Mutating a minibinder against a clostridial CYTH domain

The target is a CYTH domain-containing protein from Clostridia: MLEVELRTFINKNKYEELLKFFKDKNLRITEEKQITCYFEGDKDFRLMLTDEYCQLWLKDGELHDDAREEQIVKVDNIYKDSLIKMLYKLGYEEEIKWYRVRNSLVWDGIYVTIDYTHGYGYILEVEIQVENDEDIENAKAKLQELFKALNVELTEKSEFKDKFEDYKKNWREYTKDASTNFLTKAVR

The starting minibinder is: MEYAAFEKLDPETRNKVLALMEYFKSNGKPLDELEEIAKRAFSYLLPEELEAVEEIVREFKEEQQ

Modelled complex:
Amino acid sequence: MLEVELRTFINKNKYEELLKFFKDKNLRITEEKQITCYFEGDKDFRLMLTDEYCQLWLKDGELHDDAREEQIVKVDNIYKDSLIKMLYKLGYEEEIKWYRVRNSLVWDGIYVTIDYTHGYGYILEVEIQVENDEDIENAKAKLQELFKALNVELTEKSEFKDKFEDYKKNWREYTKDASTNFLTKAVR
Amino acid sequence: MEYAAFEKLDPETRNKVLALMEYFKSNGKPLDELEEIAKRAFSYLLPEELEAVEEIVREFKEEQQ
């Protein structure tokens, strides 16, 4: 399966508007708090923590290779503390941490996420999986129609890059309040 | 449609399974292929979670005639 996605920053008013819009459609909206850590090093190595599970993600290979191997391991939360201790003892250090409140739903086969990421902003993402390359253009058109229907404009690539670089420098300061007991607040 | 085995899955996995099934239905894809594709796509899950996905996909397939 191939993933086709669009994402954009939205403001707080649009975030609230979209959540109401989808609730008014009687769609099931699921809220989940996620901490995702990107580790320092040459590899794209990530740890995601939630109230229910942990997930490791490794993308191996050279940046310009035609294909990069990807390994994903889901871990039961009963092993969370041991896993984290193991990673620190192996010398992994946090390059970036994301503290995200993710609201997710499915609409007409489209995976929709409406996120608040502390210290970064509000983000709408839409994703559809397709089986073959020949389906990609139709999927893109469907996602663009959805953004149009939601009255959402795309954020420029340069703005995404600037916001990411600013967050990478400053995330510890931006998230210092969120970093305390973030996951224990997932049940509200 | 609501499937009992969804209770065994985290919200993100539940939504990805639902999106895959809706993709197959909306595009008229062969449902015989769905079980194999789902097993591979979700092979990283815990064993009981993968069993739940396989059960959900099987129920979905049976609902489609």

All structures and effects described here come from a structural model, so they are plausible predictions that no measurement has checked.

1. What does N15L do in the binder's second helix? It is predicted to be neutral and is not kept. N15 hydrogen bonds to target S104 and rests against target L105, V106 and Y111. Leucine cannot make that bond but touches all the same residues, so packing may make up for it.

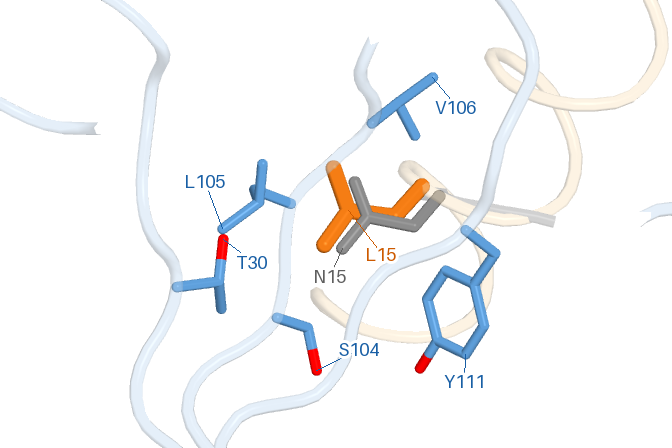
N15L near target S104, V106 and Y111, with the old side chain gray, the new one orange and target residues blue. These views use one predicted model apiece and draw its polar contacts as dashes; the text goes by what most predictions agree on, which may be fewer bonds.

2. Further along that helix, what comes of E22Q+Y23F? The ranking hardly moves, and the starting design stays. E22 hydrogen bonds to the backbone of target G109, while Y23 bonds to that of target E131 and lies against Q129 and V130. Phenylalanine lacks the hydroxyl for this, but the variant's placement is too uncertain to show what survives.

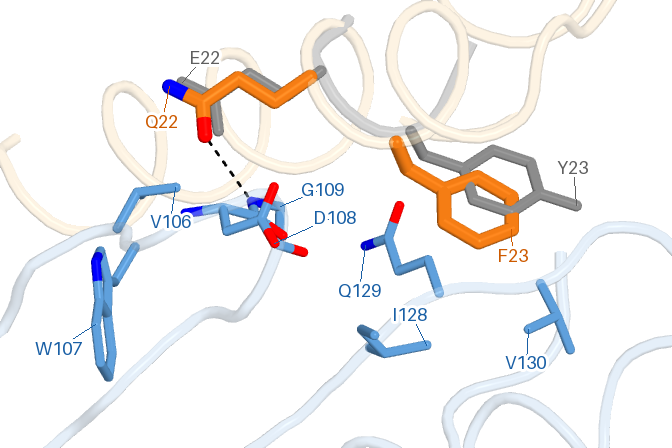
E22Q+Y23F near target G109, Q129 and V130.

3. How does E12T fare, near the start of the same helix? It is predicted to be beneficial and gives the best design so far. E12 hydrogen bonds to target Q34 but sits close to the like charge of target E32. Threonine bonds to E32 instead, probably turning repulsion into attraction. Binder K16 also gains packing on target Y111 and a salt bridge to E127.

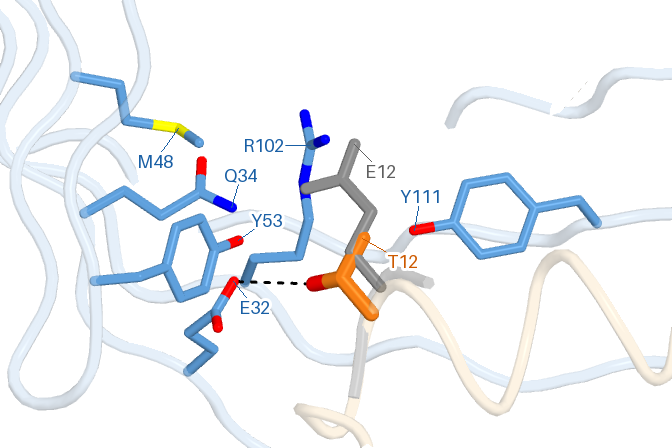
E12T near target E32 and Q34.

4. With T12 in place, what follows from N15Y+E49G? This candidate ranks worse and is dropped. N15 now hydrogen bonds to target T30 and S104, where a large ring may fit poorly. Glycine removes the side chain with which E49, in the fourth helix, forms a salt bridge to target K74. With no reliable pose, either could be responsible.

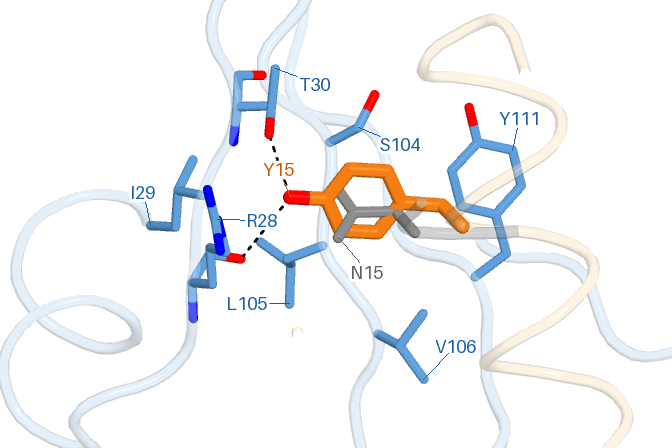
N15Y near target T30, S104 and Y111.

5. What about L45F+E49K, in and just after the loop before the fourth helix? The pair is predicted to be strongly deleterious. L45 only grazes target K74, whereas E49 pairs with its charge. The model cannot settle on a pose, but bringing a second lysine toward K74 is the more obvious liability.

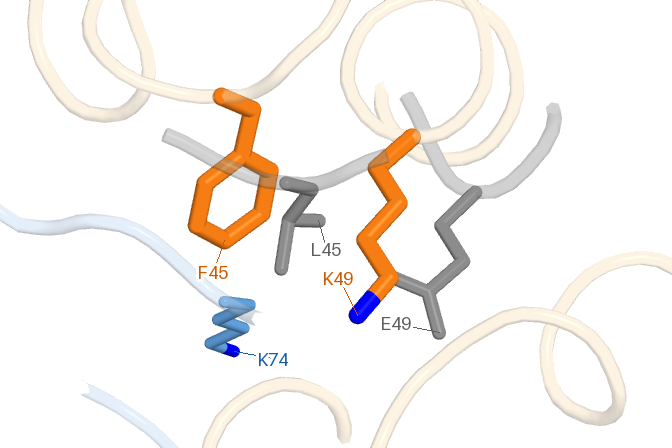
L45F+E49K near target K74.

6. Does A19S, midway along the second helix, matter? Its predicted effect is neutral, so alanine stays. Serine preserves the contact with target V106 and adds a hydrogen bond to the backbone of target G109. The cost of taking a hydroxyl out of water may cancel the gain.

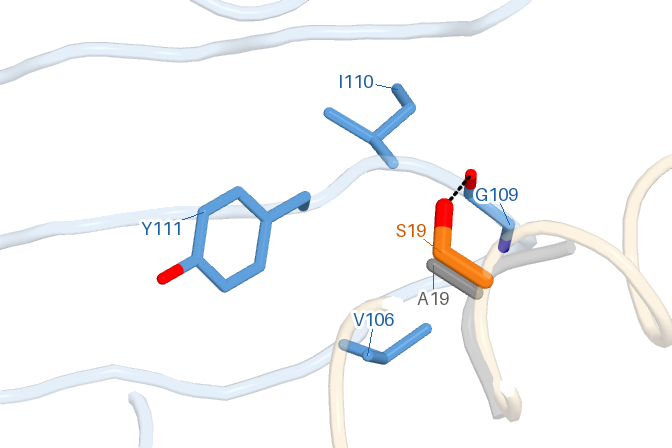
A19S near target V106 and G109.

7. What happens with the triple mutation D10L+T13L+K29M? It is predicted to bind much worse. In the loops flanking the second helix, D10 forms a salt bridge with target K74 and K29 forms one with target E131; T13 just brushes K74. Replacing all three with hydrophobic residues may leave those charges poorly served, though no dependable pose emerges to show it.

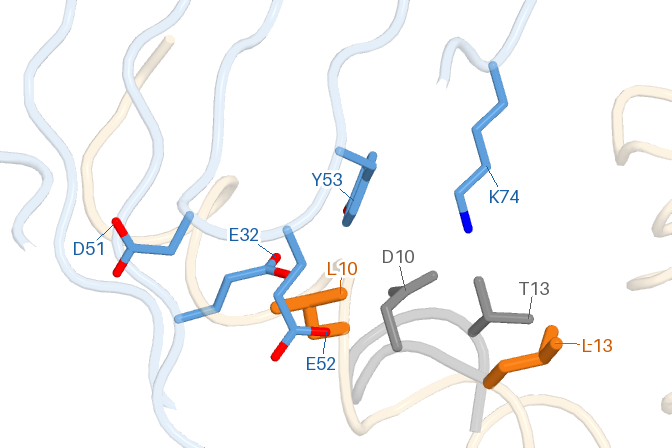
D10L+T13L near target Y53 and K74, with the variant laid onto the earlier design's pose.

8. And P11S+K16E+K29Y? The candidate ranks far below the best design so far, and its position on the target is unclear. P11 rests on target T30, while K16 and K29 pair with target E127 and E131. Both positive charges vanish, and E16 would probably repel E127, but the mutations cannot be judged separately.

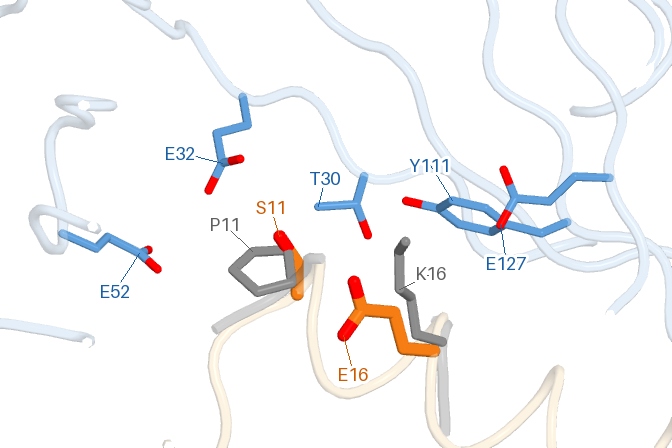
P11S+K16E near target T30, Y111 and E127.

9. How is A19E+E49D received? The pair is predicted to be deleterious. A19 sits against target V106, an awkward neighbor for a long, charged side chain. D49 retains the charge but may be too short to reach target K74. Both explanations remain guesses without a trustworthy pose.

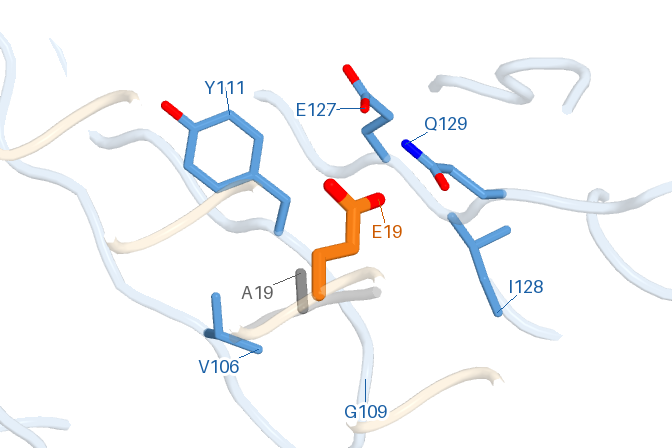
A19E near target V106, Y111 and E127.

10. What does E22R do on its own? It is predicted to bind worse. E22 hydrogen bonds to the backbone of target G109, presumably as the acceptor, a role that arginine's side chain cannot fill. The variant is not placed with confidence, so this explanation is tentative.

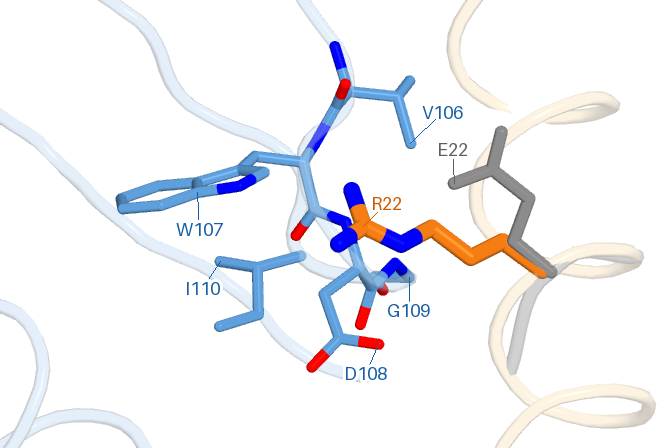
E22R near target D108 and G109, with the variant laid onto the earlier design's pose.

11. Where does A19G+E49Q land? It ranks worse, with an uncertain pose. Glycine removes the methyl group that meets target V106 and tends to loosen a helix. Glutamine keeps the length of E49 but lacks the charge that attracts target K74. Either loss could matter.

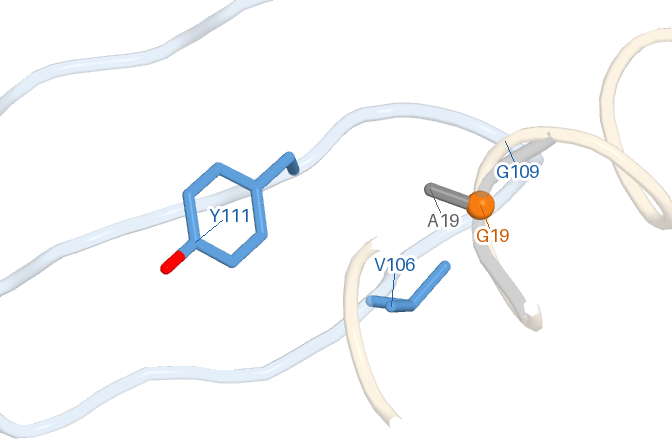
A19G near target V106, with the variant laid onto the earlier design's pose.

12. What if the pair is M1L+E49Q? This too is predicted to be deleterious, and again the pose is unreliable. The binder's M1 has no lasting contact with the target, so suspicion falls on losing the salt bridge to target K74, although E49Q is never tried alone.

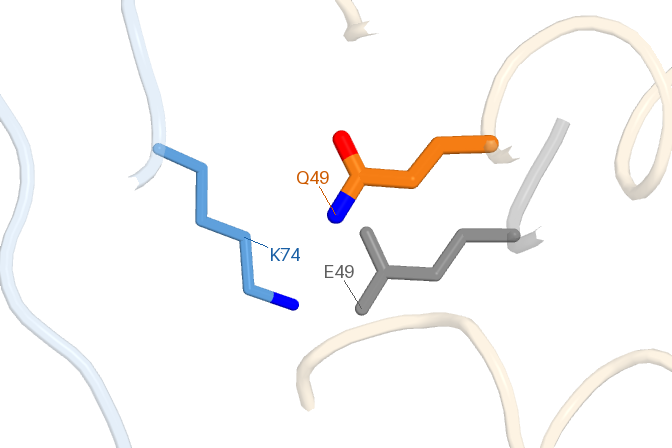
E49Q near target K74.

13. What is the effect of T12V+F24W, at opposite ends of the second helix? The modelled interface deteriorates. Valine resembles threonine in shape but has no hydroxyl, and the hydrogen bond to target E32 gives way to glancing contacts. W24, like F24, only skims target E131. Binder K16 also loses its salt bridge to target E127. The missing hydroxyl is the likelier cause.

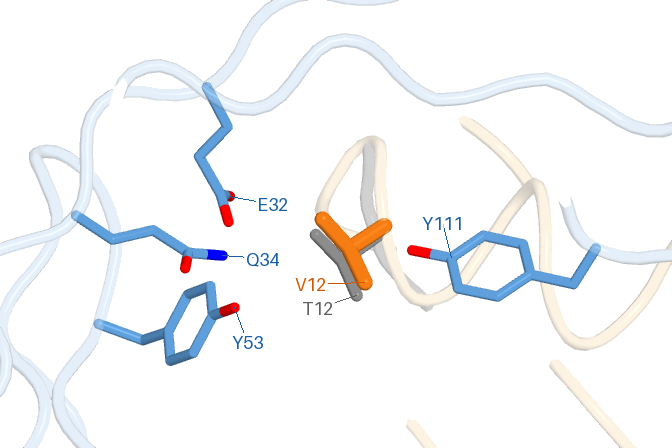
T12V near target E32, Q34 and Y53.

14. How does the second helix take K16D+L18F? Predicted binding is much worse, and no clear pose is found. Aspartate would put a short acid where lysine lies along target Y111 and pairs with E127, echoing the charge reversal in K16E. Phenylalanine may also crowd target V106, which L18 already touches.

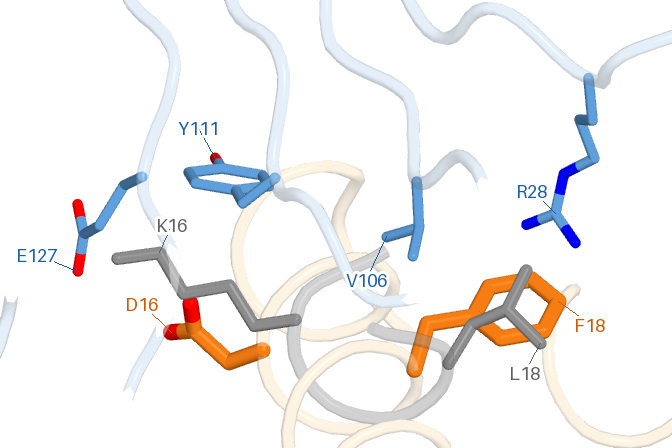
K16D+L18F near target V106, Y111 and E127.

15. What do the larger rings of Y23W+L45F bring? The modelled interface improves, and this becomes the best design so far. Y23 at this stage rests on target V130; tryptophan also reaches I128, A139 and K142, spanning strand and helix. F45 makes no persistent contact, so the broader ring at 23 probably supplies the gain. That L45F is tolerated here also points to E49K as the trouble in candidate 5.

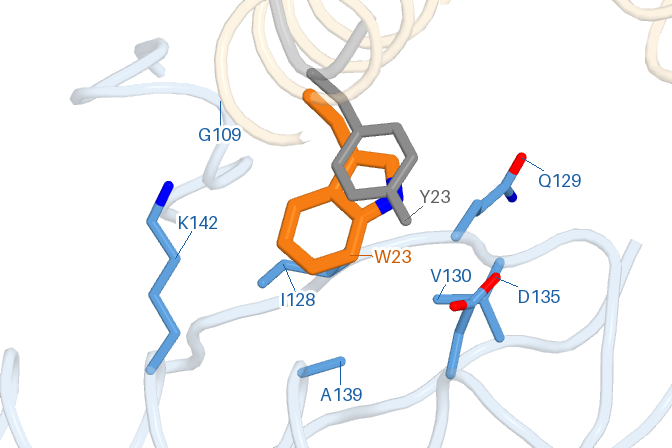
Y23W near target I128, V130, A139 and K142.

16. On this new background, how does N15Y+K16H+E22I do? It ranks far worse and cannot be positioned reliably. N15 hydrogen bonds to target S104, K16 pairs with target E127, and E22 bonds to the backbone of target D108 and G109. A bulky ring, a mostly uncharged histidine and a hydrocarbon side chain would put all of these at risk together.

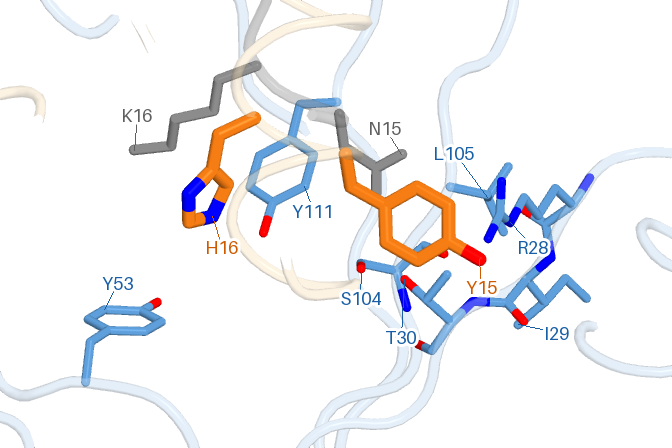
N15Y+K16H near target S104 and Y111, with the variant laid onto the earlier design's pose.

17. What results from E7L+D10S+L18I, spread over the first two helices and their connecting loop? The combination is predicted to bind better and is carried forward. S10 gives up the salt bridge to target K74, but L7 now leans on that lysine, and binder F6 settles against target K74, V75 and D76. I18 keeps the contact with target V106. The new packing may outweigh the lost bridge, though no single mutation can be credited.

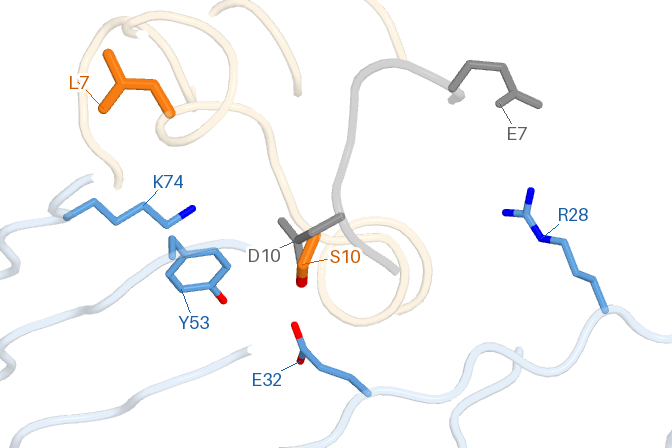
E7L+D10S near target E32, Y53 and K74.

18. What about F24W+A38M, in the second and third helices? The pair is predicted to be beneficial and is kept. F24 touches target M1, V130 and E131, whereas W24 retains only E131, and residue 38 has no steady target contact before or after. Binder T13 gains a hydrogen bond to target K74, and L20 meets target M1, while F6 loses its recent contacts. These changes do not clearly explain the gain, and F24W also appears in the lower-ranked candidate 13.

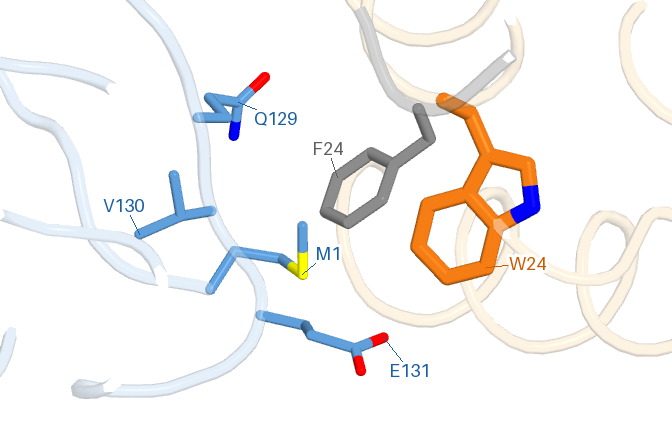
F24W near target M1, V130 and E131.

Candidate 18 is the best overall, ranking far above the start with a confidently predicted interface. It carries E7L+D10S+E12T+L18I+Y23W+F24W+A38M+L45F, and its sequence is: MEYAAFLKLSPTTRNKVIALMEWWKSNGKPLDELEEIMKRAFSYFLPEELEAVEEIVREFKEEQQ

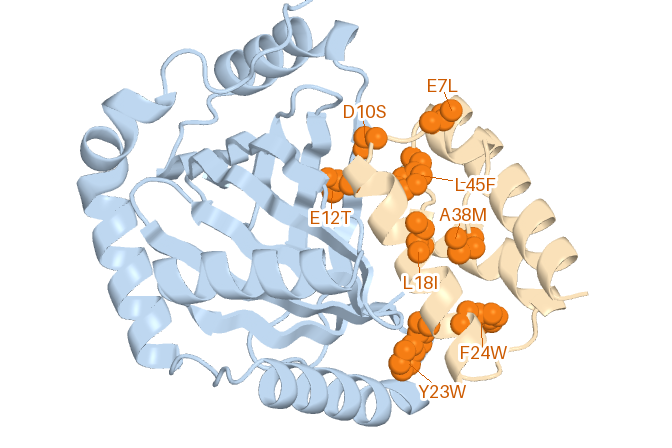
The final complex, with the target pale blue, the binder pale orange and side chains that differ from the start as orange spheres.

What, then, does this target want? The predictions favor a binder whose second helix lies across the target's strands. At binder position 12 they favor a small hydrogen bond donor facing target E32, and at 16 a lysine that covers target Y111 and reaches E127. Asparagine or leucine suits 15, leucine or isoleucine suits 18, and alanine or serine suits 19, all against target V106. Glutamate at 22 meets the backbone of target G109, and tryptophan at 23 covers the patch formed by target I128, V130, A139 and K142. Around this core, the favored design keeps E49 paired with target K74 and K29 near target D135, while Y44 and L46 lie along the target from I72 to D76.

The predictions argue against an acid at binder position 12 and arginine at 22, each judged from a single mutation. With less certainty, because other mutations came along, they disfavor valine at 12, tyrosine at 15, acids at 16, phenylalanine at 18, glycine or glutamate at 19, and every replacement tried for K29 or E49.